Q: Which surface of the target, the arginine repressor from Clostridia, does this minibinder cover?

Target sequence: MKHMRHAKILELIEKHAIETQEELADKLKECGFETTQATVSRDIKELRLIKVGLADDHYKYAVNGGNEKPHAGRMQGVFTQGTTHIELAMNLVVIKTLTGMAQAVAAAVDDLGWQEIVGTIAGDDTIMIATKSEQIAQALAQKLRKFL

Starting binder: GKEEIIRLAEEFIEALEGFDGDNFDVLDNKLSSLTRAVRADERFRERLRIFYNLIRDLLEDMEDKFRESGVISGKARRVMIHLLEKLIKVVRAN

Predicted structure:
């Protein structure tokens, strides 16, 4: 059960200085949970666990103090954090980003896999997305603005 | 400080360049060390927050995709390196 597994993870990281995902997975198996590394990796992210530093380059998992906002999706978070403004130019969607972040934002756009995008070019602070028509560009821009 | 942030960012770049999917904990540790150094420096704490937040999301996405498919995203690697290089430039300029 996911709920029971998450509760055990929180107990384990409180009781033990668990440094790696493999170590956490091993401890979960000792407690009777059948897990894969993919499952543990996802649990860590859903529980928002972070690694905190100990002495001499050692780390442990700990509960985040609640200061980070949940992500609706990791790449959506990249888009939202990096984008300042979206404009239309005929069949182009022009995205303005924070300086130096256009390539990261463009990677987030590419990850969406939206078929209406013919192609994307990213500079330093600007992304140009080609579509087949002004109507398609307008609809695409509206979808992208919902992430902001 | 400034020199520590640059050193940690450069070490992170080297770790990304050599990464073959063997151990994501190495990359997670590099990010944690860099983030801690940035947060400890009042000059850079707020200015560089966006960099390590974006890198965290990209690294988590790369790990998820590797767990699903066994493929290391070359694009995610290159974008993280680019962000680290920009971070270094910001630190050197100030």
């Amino acid at each position: 059960m996911k709920h029971m597994r998450h509760a055990k993870i929180l107990e384990l990281i409180e009781k033990h200085a668990i440094e790696t995902q493999e170590e956490l997975a091993d401890k979960l198996k000792e407690c009777g949970f059948e897990t894969t590394q993919a499952t543990v990796s996802r649990d860590i992210k859903e529980l928002r666990l972070i690694k905190v530093g100990l002495a001499d380059d050692h780390y442990k998992y700990a509960v985040n103090g609640g200061n980070e906002k949940p992500h609706a999706g990791r790449m959506q978070g990249v888009f939202t954090q990096g984008t300042t403004h979206i404009e239309l130019a005929m069949n182009l969607v022009v995205i303005k980003t924070l300086t130096g972040m256009a390539q990261a934002v463009a990677a987030a756009v590419d990850d969406l896999g939206w078929q209406e995008i013919v192609g994307t070019i990213a500079g330093d602070d600007t992304i140009m997305i080609a579509t087949k028509s002004e109507q398609i560009a307008q609809a695409l821009a509206q979808k992208l603005r919902k992430f902001l | 400080g400034k020199e520590e942030i640059i050193r940690l960012a450069e070490e992170f770049i080297e770790a990304l360049e050599g990464f073959d999917g063997d151990n994501f904990d190495v990359l997670d540790n590099k990010l944690s060390s860099l983030t801690r150094a940035v947060r400890a420096d009042e000059r850079f704490r707020e200015r560089l927050r966006i960099f390590y937040n974006l890198i965290r999301d990209l690294l988590e996405d790369m790990e998820d995709k590797f767990r699903e498919s066994g493929v290391i995203s070359g694009k995610a690697r290159r974008v993280m390196i680019h962000l680290l290089e920009k971070l270094i430039k910001v630190v050197r300029a100030n």

A: It starts on a largely nonpolar patch formed by the target's M75, V78, M101 and A104, bordered by R74, Q81 and several aspartates. All structures and effects here come from a model's predictions, not from measurements.

Q: Trial 1 makes the binder swaps D28->F and D57->A. D28 has no stable partner, while D57 touches target V78 and hydrogen-bonds to Q81. Is binding preserved, improved or reduced?

A: Improved, in the prediction, and both swaps stay. The binder shifts, with F28 against target K51 and Y59, and A57 against R74. The aromatic contact may help, though neither swap is tested alone.

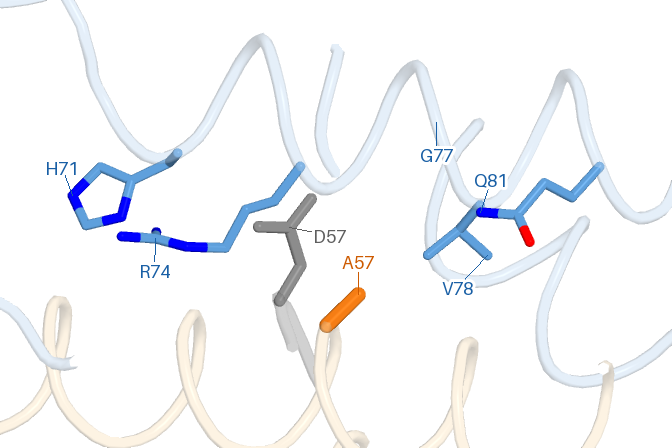
D57->A is shown with the old side chain gray, the new one orange, and target residues including R74, V78 and Q81 blue. Dashes in these pictures mark polar contacts in a single prediction; the text goes by what most predictions agree on, which may be fewer bonds.

Q: Binder F28 rests on target K51 and Y59, and L83 on M101. True or false: F28->D with L83->P would boost affinity.

A: False; predicted affinity goes down. In a shifted pose, D28 bonds with target S41 and K45, and P83 still meets M101. Polar contacts may not replace the ring, and proline probably strains its helix.

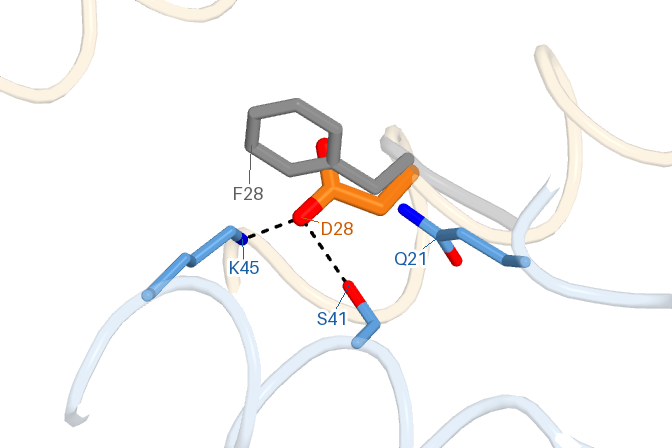
F28->D is shown near target Q21, S41 and K45, with the old binder overlaid on the new pose.

Q: Binder S32 hydrogen-bonds to the backbone of target D57, and K65 pairs with target D111. Could S32->D with K65->R cost some grip?

A: Yes, the modelled grip loosens. The binder moves, and R65 keeps the salt bridge while D32 has no lasting contact. An acid may be unwelcome near target D57.

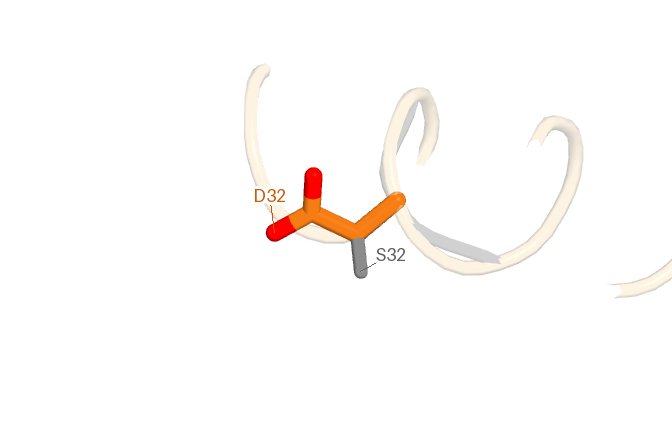
S32->D is shown with the old binder overlaid on the new pose and no target residue close enough to draw.

Q: Trial 4 makes I50->Q and E60->R. I50 lies against target Q81 and M101, and E60 forms a salt bridge with R74. Where does this stand against the best design so far?

A: Far behind in predicted binding. The pose changes, with Q50 touching only target M101 and R60 lying against R74. Turning a charge pair into two neighbouring positive charges is a plausible cause.

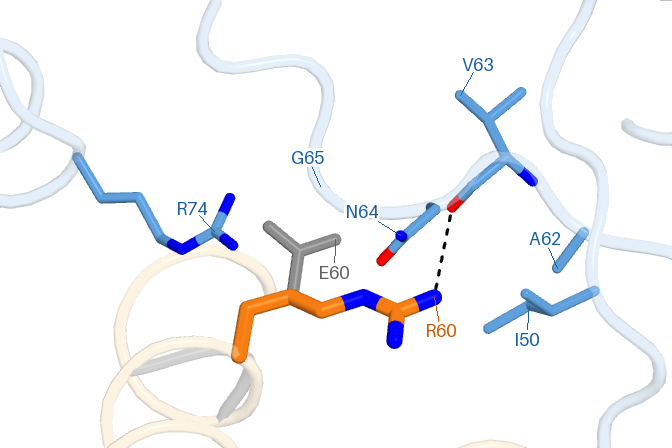
E60->R is shown near target I50, N64 and R74, with the old binder overlaid on the new pose.

Q: Binder D25 touches target T20 and bonds with Q21, K51 and Y61, while R39 leans on target D57. Up, down or flat: binding after D25->Y and R39->F?

A: Down, by the prediction. The binder repositions and neither ring finds a stable partner, suggesting that these polar sites suit charged side chains better.

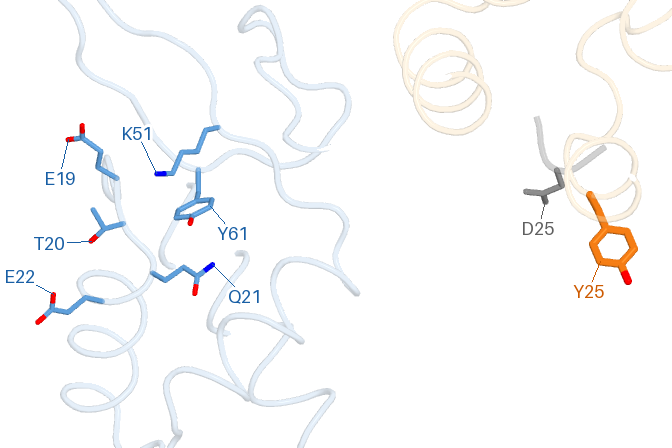
D25->Y is shown with target T20, Q21, K51 and Y61.

Q: Binder D64 touches target H71 and pairs with R74, while E68 grazes H71. What's the verdict on D64->Y with E68->Q?

A: Neutral. Predicted binding is about unchanged, and neither swap is kept. Y64 lies against target N64, H71 and R74, and Q68 brushes N64. Added packing may offset the lost salt bridge.

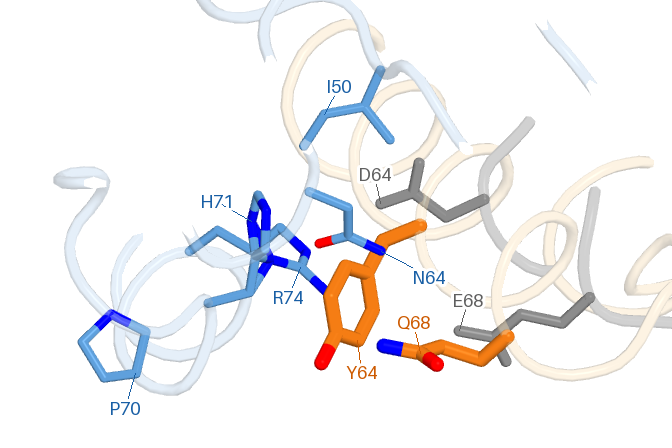
D64->Y and E68->Q are shown with target N64, H71 and R74.

Q: Trial 7 makes I50->K and L58->R. I50 contacts target Q81 and M101, and L58 just reaches M75 and A104. Is binding preserved, improved or reduced?

A: Greatly reduced, in the prediction, with no reliable placement of the binder. The likely trouble is bringing charges onto a nonpolar patch.

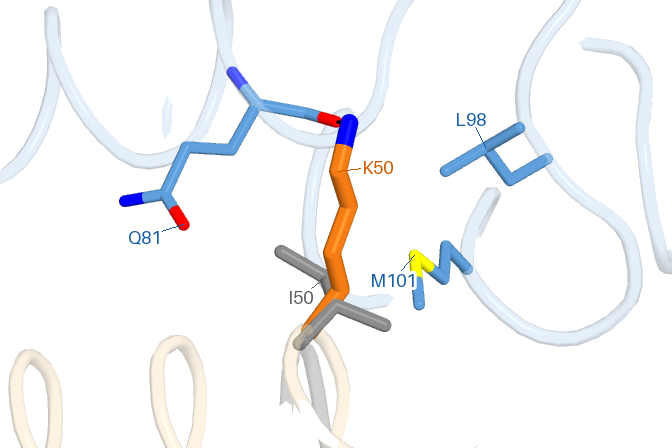
I50->K is shown with target Q81, L98 and M101.

Q: Binder D61 hydrogen-bonds to target H71, touches M75 and sits near the like-charged D111. Binder L83 meets M101. True or false: D61->T with L83->A would boost affinity.

A: False; expected affinity falls sharply, and the pose becomes uncertain. Losing leucine's bulk or aspartate's contacts may outweigh any relief from repulsion.

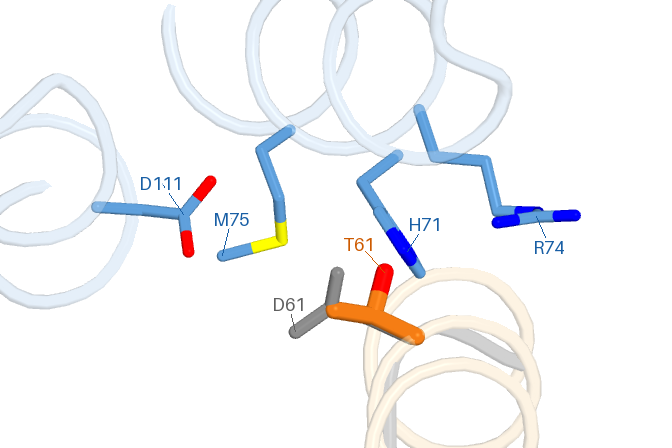
D61->T is shown near target H71, R74, M75 and D111, with the variant overlaid on the earlier pose.

Q: Binder R39 rests on target D57, and E60 pairs with R74. Could R39->K with E60->L cost some grip?

A: No, the predicted grip tightens, and both carry forward. K39 forms a salt bridge with target D57, and L60 nestles among K51, Y59 and R74. Leucine probably suits the ring and long carbon chains there, but either swap could be responsible.

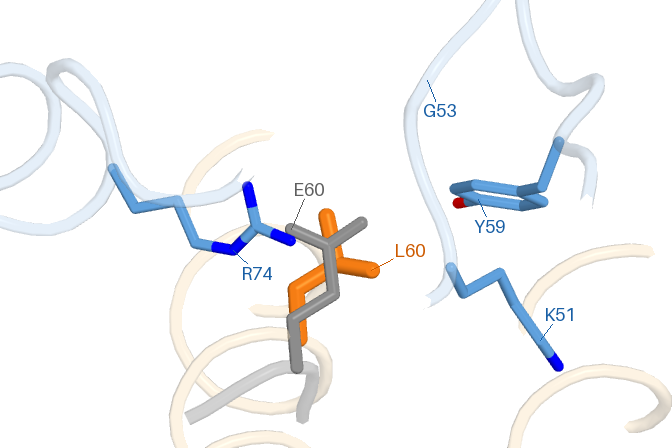
E60->L is shown with target K51, Y59 and R74.

Q: Trial 10 makes F24->V and N53->L. F24 has no consistent target contact, and N53 only skims target Q81. Where does this stand against the best design so far?

A: Behind in computed binding. V24 still lacks a partner and L53 still skims Q81, so their own contacts don't explain it. Elsewhere, hydrogen bonds to target Q21 and E22 disappear.

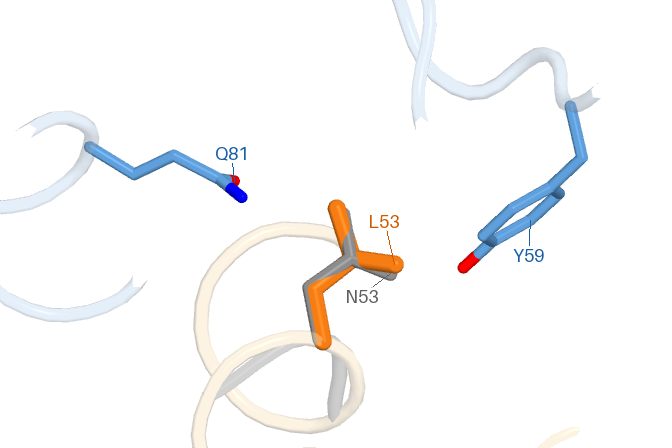
N53->L is shown near target Y59 and Q81, with the old binder overlaid on the new pose.

Q: Binder I50 now touches target Q81, L98 and M101, and K86 pairs with D124. Up, down or flat: binding after I50->T and K86->N?

A: About flat, as modelled, so the pair is set aside. T50 holds on to target M101, and N86 hydrogen-bonds to the backbone of G100, perhaps compensating for the salt bridge.

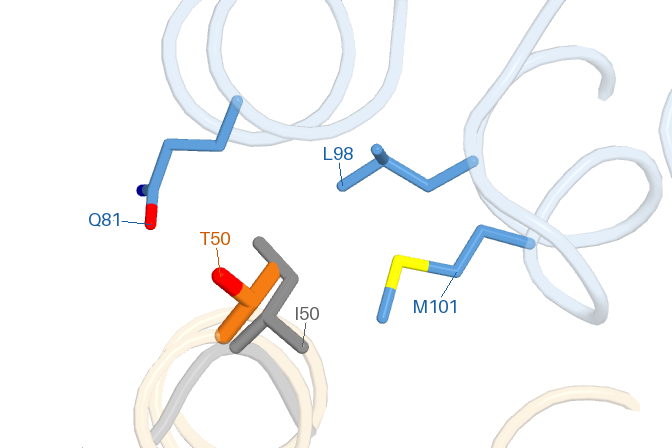
I50->T is shown with target Q81, L98 and M101.

Q: Trial 12 combines I50->T, on that same patch, with G21->S, at a loop position with no firm target contact. What's the verdict?

A: Favourable: predicted binding improves, and both are kept. T50 touches target L98 and M101. S21 has no partner, but its neighbour D22 gains contact with target S41. Serine may settle the loop, though it is never tried alone.

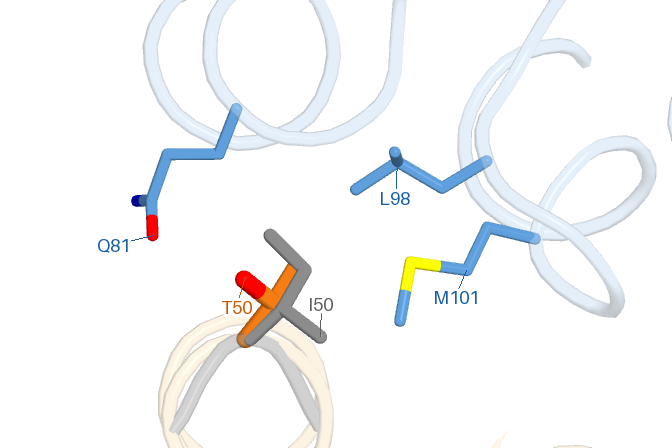
I50->T is shown beside target Q81, L98 and M101.

Q: Binder T35 grazes target D57, and L83 sits against M101 and A104. Is binding preserved, improved or reduced following T35->K and L83->W?

A: Predicted binding is greatly reduced, and no trustworthy pose emerges. Tryptophan may be too large for a site that fits leucine, although K35 could share the blame.

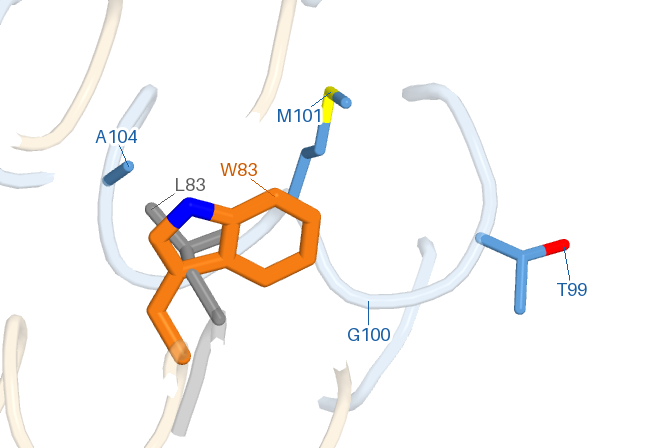
L83->W is shown with target G100, M101 and A104.

Q: Binder D25 touches target T20 and hydrogen-bonds to the backbone of Q21 and E22. Binder L54 covers V78, Q81 and M101. True or false: D25->I with L54->V would boost affinity.

A: False; computed affinity drops. I25 has no stable contact, and V54 keeps target V78 and M101 but loses Q81. Isoleucine's side chain cannot make aspartate's hydrogen bonds, which probably contributes.

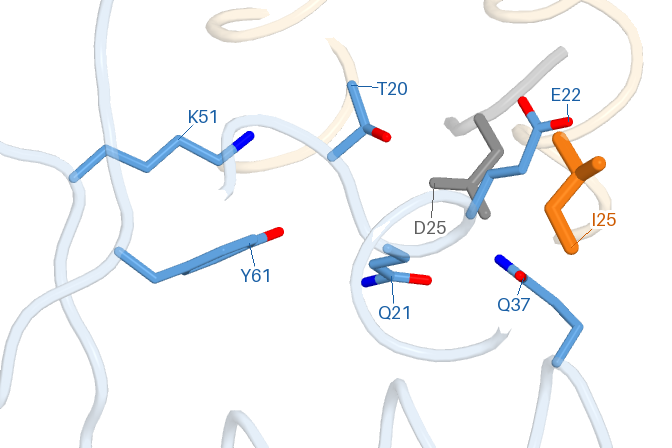
D25->I is shown with target T20, Q21 and E22.

Q: Binder N23, in the loop, hydrogen-bonds to target Q37, while K75 touches A107 and pairs with D110. Could N23->W with K75->R cost some grip?

A: No, the modelled grip tightens, and both stay. W23 spreads over target Q21, E22, Q37 and V40, and the adjoining binder backbone gains hydrogen bonds to Q21. R75 keeps lysine's contacts and also lies against D110. The broad ring plausibly anchors the loop.

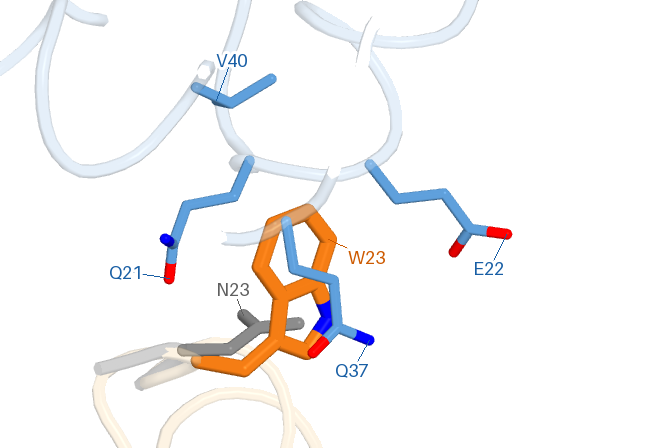
N23->W is shown with target Q21, E22, Q37 and V40.

Q: Trial 16 makes W23->N and S32->D. W23 has those contacts, and S32 now has no regular partner. Where does this stand against the best design so far?

A: Behind in predicted binding. N23 only brushes target Q21 and Q37, and D32 finds no partner. That fits a useful tryptophan, though S32->D also appears in an earlier losing pair.

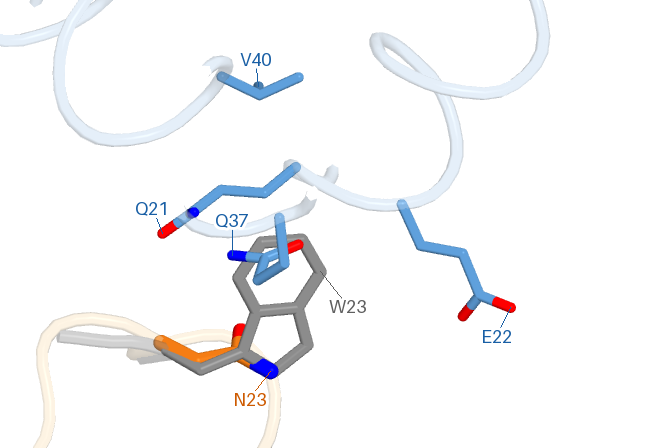
W23->N is shown with target Q21, E22, Q37 and V40.

Q: Which design is best overall?

A: The one from trial 15, carrying G21->S, N23->W, D28->F, R39->K, I50->T, D57->A, E60->L and K75->R. It is predicted to bind far better than the start, with a confidently modelled interface.

Final binder: GKEEIIRLAEEFIEALEGFDSDWFDVLFNKLSSLTRAVKADERFRERLRTFYNLIRALLLDMEDKFRESGVISGRARRVMIHLLEKLIKVVRAN

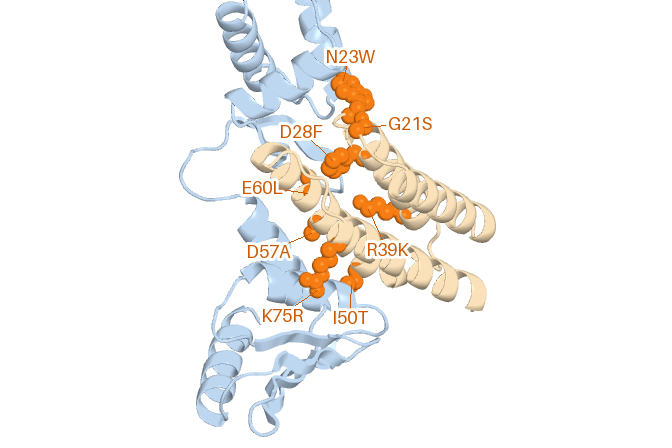
The whole complex shows the target in pale blue and the binder in pale orange, with changed side chains as orange spheres.

Q: What does this target want from a binder?

A: The predictions favour nonpolar binder residues F51, L54, L58, V79 and L83 over the target's M75, V78, M101 and A104, with threonine or isoleucine at binder position 50. Around them, binder K39, D64, K65, R75 and K86 pair with target D57, R74, D111, D110 and D124 respectively, though the pairs at 64 and 86 look replaceable.

They also favour a wider footprint: binder F28 and L60 on target K51 and Y59, a large aromatic at 23 over target Q37 and V40, and aspartate at 25 for the backbone of target Q21 and E22.

They disfavour binders with charges at 50 and 58, arginine at 60, aspartate at 32, bulky uncharged residues at 25, or proline, alanine or tryptophan at 83. Since the swaps come in pairs, each single-position preference remains an inference.